A nanobody against a bacterial acyltransferase

A phenylalanine on a beta strand is the lone aromatic residue of this site, which lies on an acyltransferase from Pseudomonadota and also offers a lysine, small aliphatic side chains and acidic loops. All structures and outcomes here are computed predictions for the interface, not measurements.

The target: MNRFNPGYFTEDELRDFGIASVGVNVRVARNCTIIGLANISIGDNVRIDGYSTITASGEGFFKLGSYIHLGGHSTILATGGVVMDDFTCISHGVRIYTTSDDYSGEIITNP

The starting nanobody: DVQLVESGGGLVQPGGSLRLSCAASESISSIYIIAWYRQGPGEQRELVAVIGSGGRTYYADSVKGRFTISRDNAKNMVYLLMSNLRPEDTAVYYCNRGDGRPWGQGTQVTVSS

Backbone model:
Amino acid sequence: MNRFNPGYFTEDELRDFGIASVGVNVRVARNCTIIGLANISIGDNVRIDGYSTITASGEGFFKLGSYIHLGGHSTILATGGVVMDDFTCISHGVRIYTTSDDYSGEIITNP
Amino acid sequence: DVQLVESGGGLVQPGGSLRLSCAASESISSIYIIAWYRQGPGEQRELVAVIGSGGRTYYADSVKGRFTISRDNAKNMVYLLMSNLRPEDTAVYYCNRGDGRPWGQGTQVTVSS
């Protein structure tokens, strides 16, 4: 970790903070805002780049598979439930909103 | 450190129904995402359905409208009710907390005429 790469939460830190589950080789940038860790699960080999906002509060959930790269400055409002399939690569600046009026989940696959 | 054990598989005709069970060794009442996966012959394991602690659900497109995931927190059970079964639903079915580890033995579902 250096001044140009402020670092990532470790898997152990995520578990200690109450993530529902997390695999190995998971890198979540420390400058992300994450609310609802108990409703988030992450597989193996996942990178979440900086300045992303992820909310899985209330009845929602955010389930990420394995081999995922979520680009920086992304916004995920997973109050309706969101599943991100294995091998998903998402560009910088993605916005996904699930509202209280939409109880169906959304899936994002690598297009 | 919750153990999840799958059961309820079997041989069924196309169009039939089965209910799979996922028994948890400890309480599942508050913070767990529980998912069903399946792995067909020669295929990679795929996600089938997810249920969150608040009851919110997700279904893969291939099973939407035919399968129903549910949970009974008092019994520490998660169920997958499979209806209108097709030969392509043949697989070993697994339930898991969402990180893919550890995998249980699974329960075999075979749909054959």

Numbering runs sequentially along each chain, without an antibody scheme. Every edit is in the nanobody, and each mutant is compared with the reference, the best design so far.

What does I31→V + I33→E + G54→S do? Predicted binding is reduced, and no reliable pose emerges. In the reference, I33 in CDR1 packs against the target's N39, I40 and F61, while the other two positions make little or no contact. A carboxylate probably suits that partly hydrophobic patch poorly, though the edits cannot be separated.

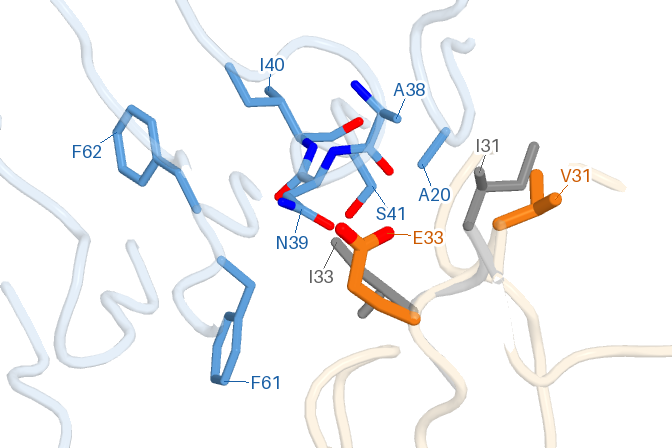
I33→E and I31→V laid onto the reference pose near N39, I40 and F61, with old side chains gray, new ones orange and target residues blue. Only one of the repeated predictions is pictured each time, with dashes for its possible hydrogen bonds; the discussion ignores those that don't recur across predictions.

How does R97→Y + D99→E in CDR3 fare? Predicted binding is essentially unchanged. Y97, like the arginine, only grazes the target's S21 and S41. E99 trades a backbone hydrogen bond to S21 for packing on G43, close to the like-charged D86. New contacts from the nanobody's R56 and Y58 may offset this.

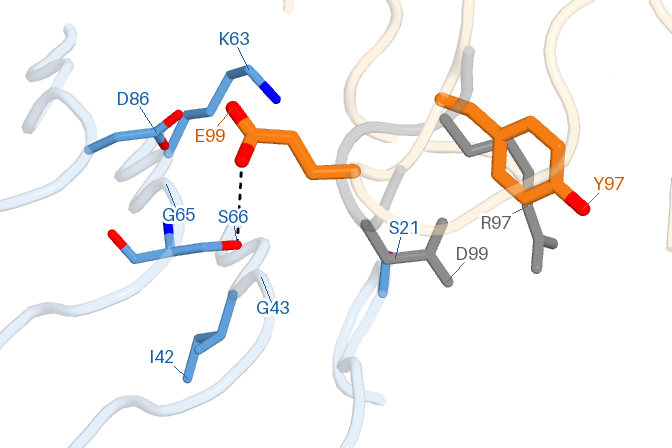
D99→E and R97→Y, with target residues including S21, G43 and D86.

What about I31→E + G98→L + D99→E? The predicted effect is negative, with no dependable pose. The backbones of G98 and D99 in the reference hydrogen-bond to the target's K63 and S21, respectively. Leucine may crowd this close approach, but any of the edits could contribute.

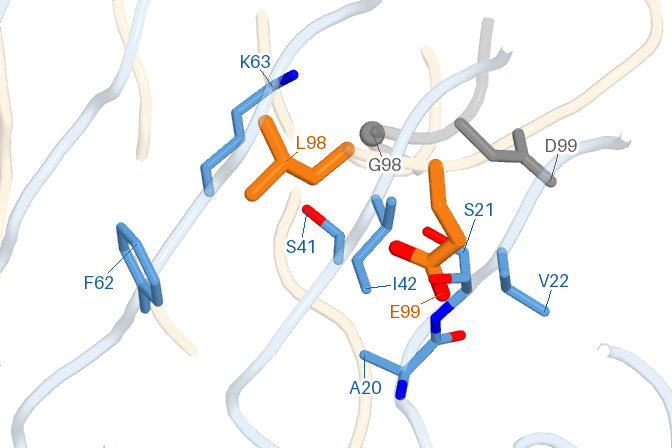
D99→E and G98→L laid onto the reference pose near S21, S41 and K63.

What follows from V50→L + G100→Q? The modelled interface improves, and this mutant becomes the reference. L50 in CDR2 packs on the target's F61 and K63 as valine did, perhaps filling the space better, while Q100 only brushes A20 and S21. The nanobody's D99 gains a salt bridge with K63 and a backbone hydrogen bond to S41, and R56 bonds to the backbone of T79, although G98 loses its bond to K63. Neither edit can take sole credit.

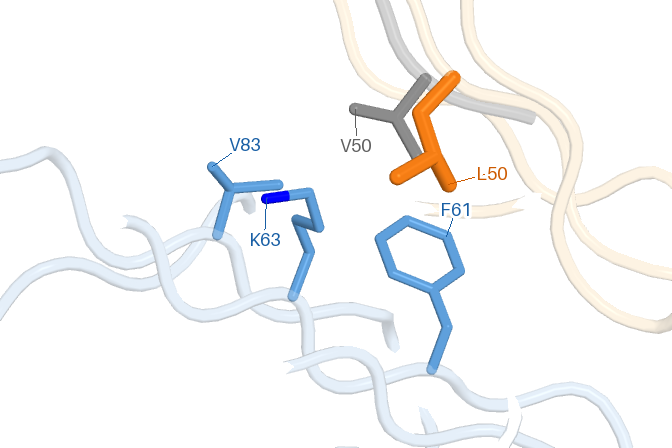
V50→L beside the target's F61, K63 and V83.

What does Y58→R do in CDR2? It is predicted to diminish binding sharply, leaving no credible pose. The tyrosine lies against the target's F61 and V83, a hydrophobic surface that a flexible, charged side chain probably covers poorly.

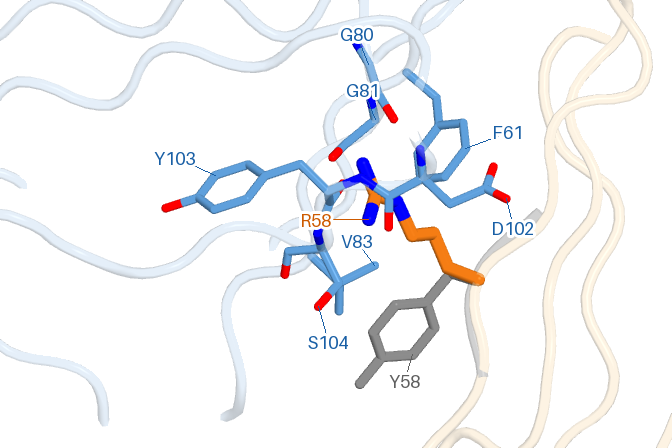
Y58→R laid onto the reference pose near F61 and V83.

How does I33→S compare? Predicted binding is greatly reduced, and the pose becomes uncertain. Small, polar serine presumably cannot replace isoleucine's packing on the target's N39, I40 and F61.

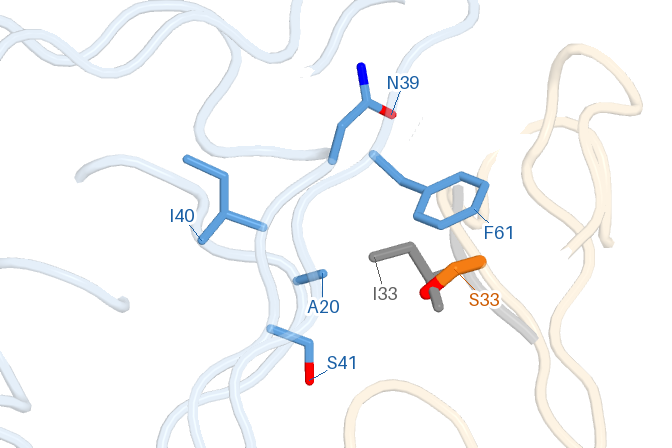
I33→S laid onto the reference pose near N39, I40 and F61.

What happens with I33→L + R56→T + D99→N? The modelled interface deteriorates severely, with no trustworthy pose. In the reference, R56 in CDR2 forms a salt bridge with the target's E59, packs on F61, G80 and S100, and hydrogen-bonds to the backbone of T79 and S100. Threonine lacks that reach and charge, and asparagine cannot keep the D99 salt bridge with K63.

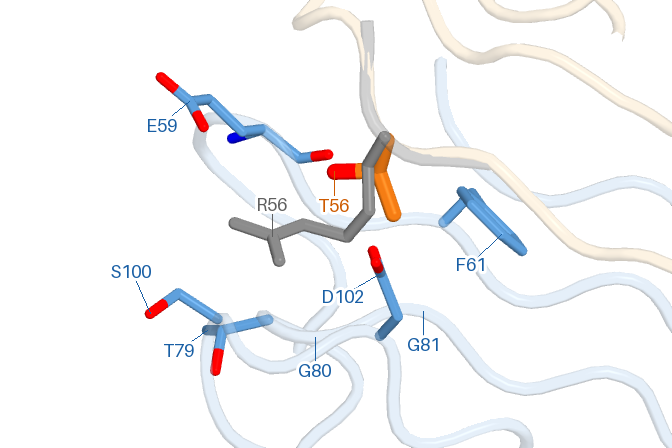
R56→T laid onto the reference pose near E59, F61, T79 and S100.

And R56→T + D99→N alone? The predicted effect is strongly negative, again without a reliable pose. The pair is thus damaging even with I33 intact, plausibly because it removes the charged partners of the target's E59 and K63 together.

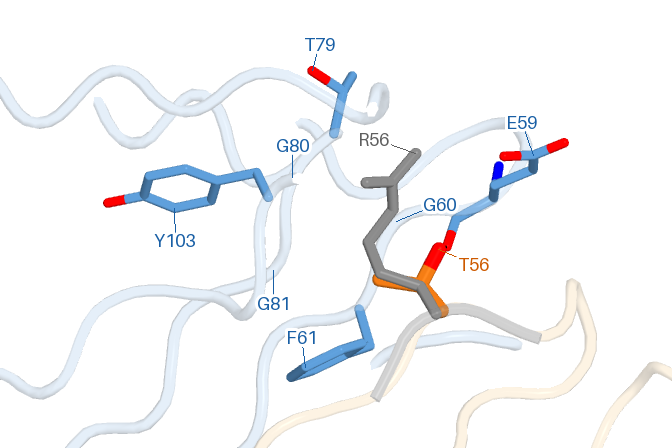
R56→T with the target's E59, F61, T79 and G80.

What comes of I33→L + T57→M + D99→N? Predicted binding falls steeply, and the placement is unresolved. T57 in CDR2 only skims the target's F61, so it has little contact to lose. The missing charge at 99 is a suspect, but it is not isolated here.

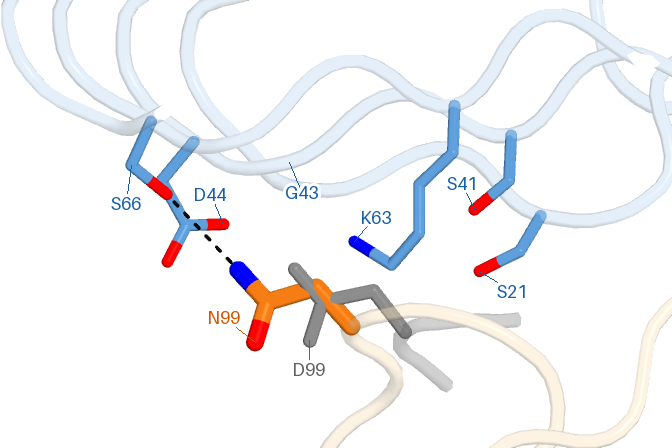
D99→N near the target's S21, S41 and K63.

What is the effect of Y32→E in CDR1? It is strongly negative in the prediction, which finds no convincing pose. Y32 packs on the target's A38, and a methyl group offers a carboxylate nothing. So modest a contact hardly explains the size of the loss; the ring may also support the loop.

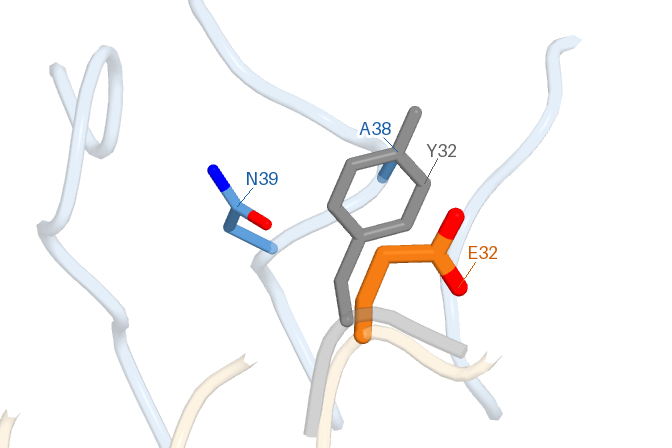
Y32→E beside the target's A38 and N39.

Where does I31→T + R56→T + D99→N land? Predicted binding is reduced, and the pose remains in doubt. I31 has no stable contact, so the likelier cause is again the loss of charges facing the target's E59 and K63. The drop is milder than for that pair alone, which the contacts do not explain.

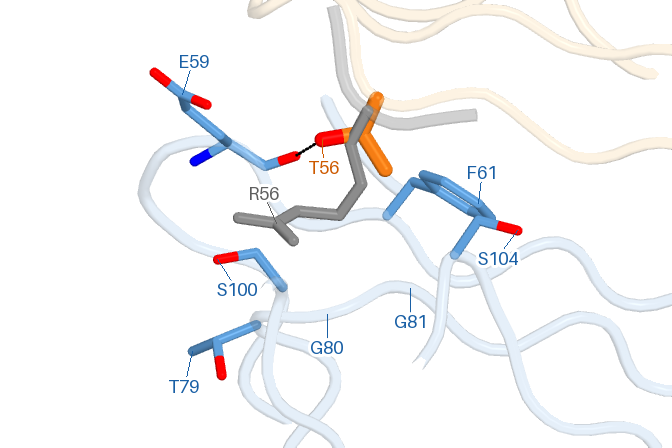
R56→T with the target's E59, F61, G80 and S100.

What does Y58→F change? The predicted effect is neutral. Phenylalanine packs on the target's F61 and V83 just as tyrosine does, suggesting that the ring matters and the hydroxyl is dispensable.

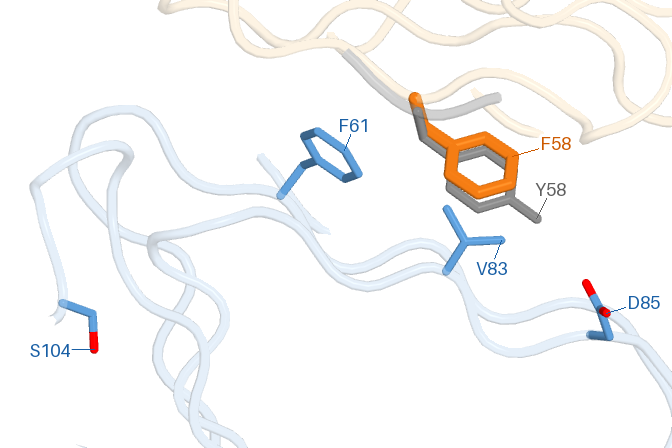
Y58→F beside the target's F61 and V83.

How does G98→T in CDR3 turn out? The modelled interface deteriorates greatly and has no settled pose. G98 now makes only glancing contact with the target's S21, S41 and K63. A branched side chain may not fit there, or may disfavor a backbone shape that glycine allows.

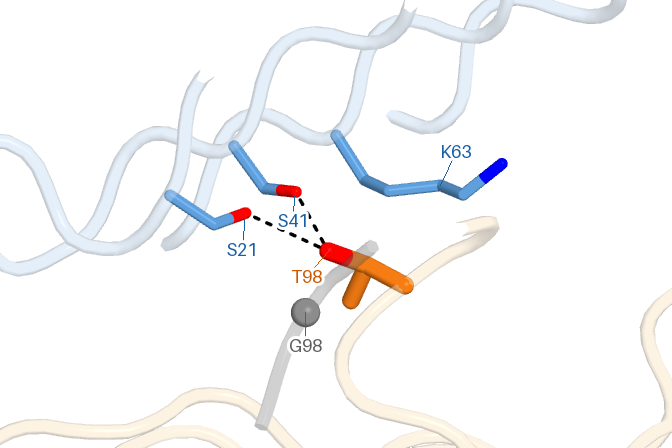
G98→T near the target's S21, S41 and K63.

What about I31→T + I33→L + R56→T? Together they are predicted to diminish binding. T56 still packs on the target's F61 and G80 and hydrogen-bonds to the backbone of E59, but arginine's salt bridge is gone. L33 keeps N39 and F61 but loses I40, and T31 just grazes A38. The nanobody's D99 also loses its salt bridge with K63, so several losses may add up.

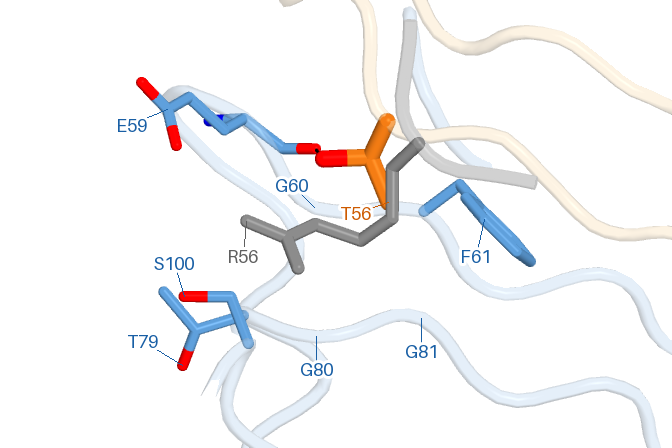
R56→T with the target's E59, F61, T79 and G80.

What does I33→L + T57→M bring? The predicted effect is negative. M57 only brushes the target's F61 and D101, L33 again misses I40, and the bridge from the nanobody's D99 to K63 disappears. In this setting leucine seems to seat less well than isoleucine, though methionine may share the blame.

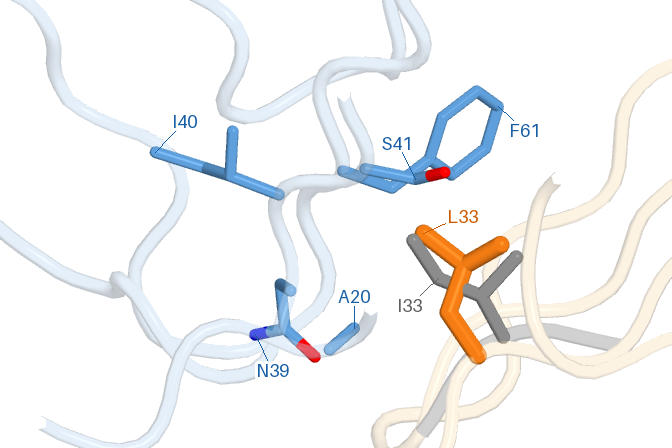
I33→L near the target's N39, I40 and F61.

How does Y58→N fare? Predicted binding is much reduced, with no believable pose. Like arginine, asparagine puts a polar group against the target's F61 and V83. Since phenylalanine is tolerated, the missing hydrophobic ring is the likely cause.

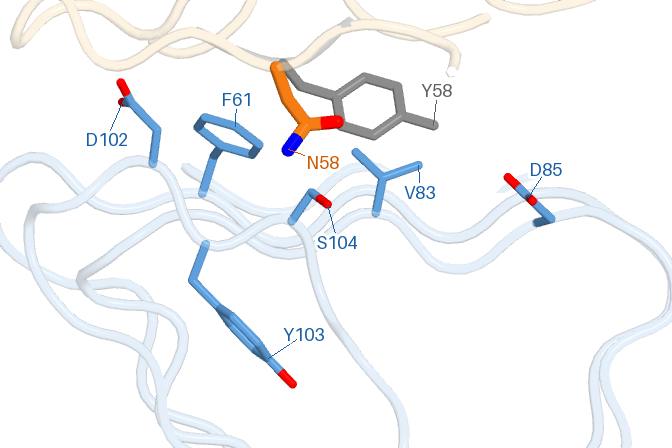
Y58→N laid onto the reference pose near F61 and V83.

What results from S29→G + S30→G + I33→L? The combination is predicted to boost binding and becomes the reference. Neither glycine makes steady contact, but L33 shifts away from the target's F61 to pack on A20, N39, I40 and S41, adding a backbone-to-backbone hydrogen bond with A38. The nanobody's Y32 gains packing on A20, and framework residues Y37 and L47 on K63, while the D99 salt bridge is lost. The glycines may let CDR1 settle differently, which would explain why leucine fares better here than before.

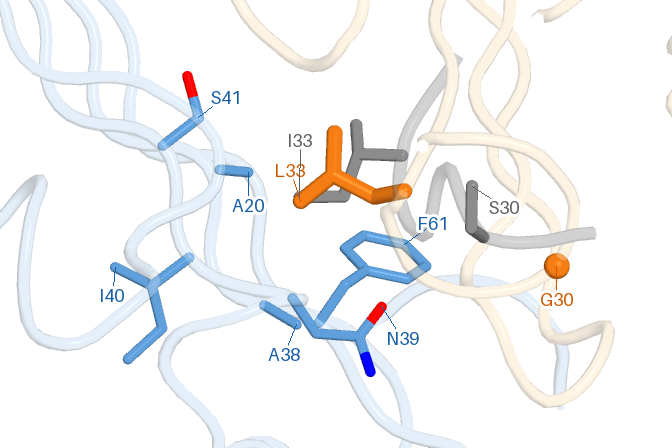
I33→L and S30→G, with target residues including A20, A38, N39 and I40.

What does I31→T do by itself? Predicted binding is improved, and the edit joins the reference. Both side chains merely graze the target's A38, so the contacts do not explain the gain. A more polar residue may simply suit this edge position.

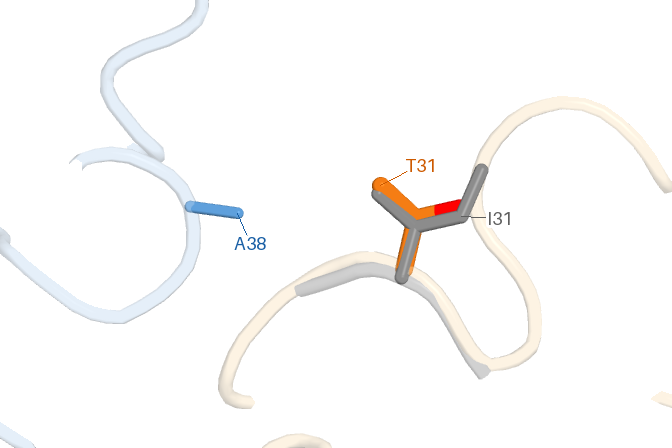
I31→T beside the target's A38.

What happens with L33→F? The modelled interface deteriorates markedly. The ring keeps leucine's packing partners and adds the target's F61, but the backbone hydrogen bond to A38 vanishes. The nanobody's Y32 loses A20 and A38, and L47 loses K63. The extra bulk appears to push neighboring contacts apart.

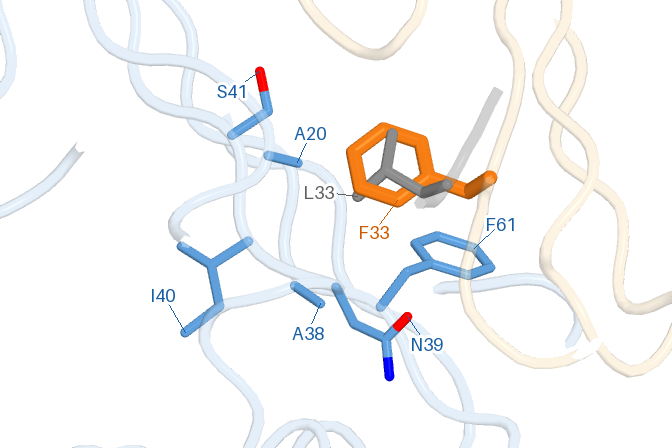
L33→F among the target's A20, A38, N39, I40, S41 and F61.

The best design carries S29→G + S30→G + I31→T + I33→L + V50→L + G100→Q. Its predicted binding is far better than the start's, with moderate confidence in the interface.

Its sequence: DVQLVESGGGLVQPGGSLRLSCAASESIGGTYLIAWYRQGPGEQRELVALIGSGGRTYYADSVKGRFTISRDNAKNMVYLLMSNLRPEDTAVYYCNRGDQRPWGQGTQVTVSS

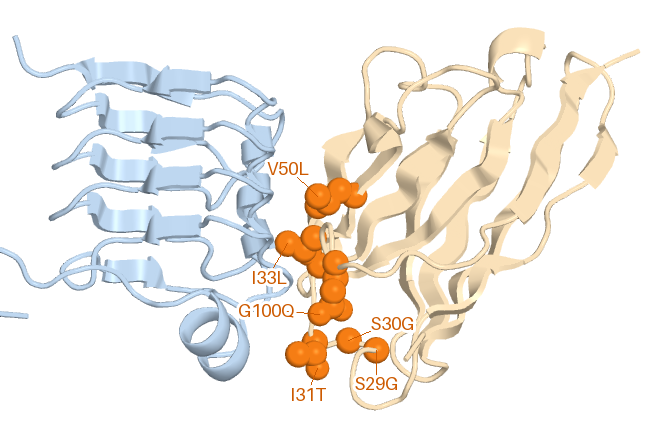
The final complex, with the target pale blue, the nanobody pale orange and side chains that differ from the start as orange spheres.

For this target, the predictions favor hydrophobic cover around F61: an aromatic ring at nanobody position 58, which also meets V83, and leucine at 50, which also meets K63. Position 33 suits a medium aliphatic side chain against the target's N39 and I40, with leucine favored alongside glycines at 29 and 30. Tyrosine at 32 covers A20 and A38, and threonine is preferred to isoleucine at 31.

Around this core, the modelled interface pairs the nanobody's R56 with E59 and nearby backbone, Y37 with K63, and R101 with D44. The backbone of D99 bonds to the target's S21 and S41, while its salt bridge appears dispensable. The predictions disfavor arginine or asparagine at 58, serine or phenylalanine at 33, glutamate at 32, replacing glycine at 98, and removing the charges at 56 and 99 together.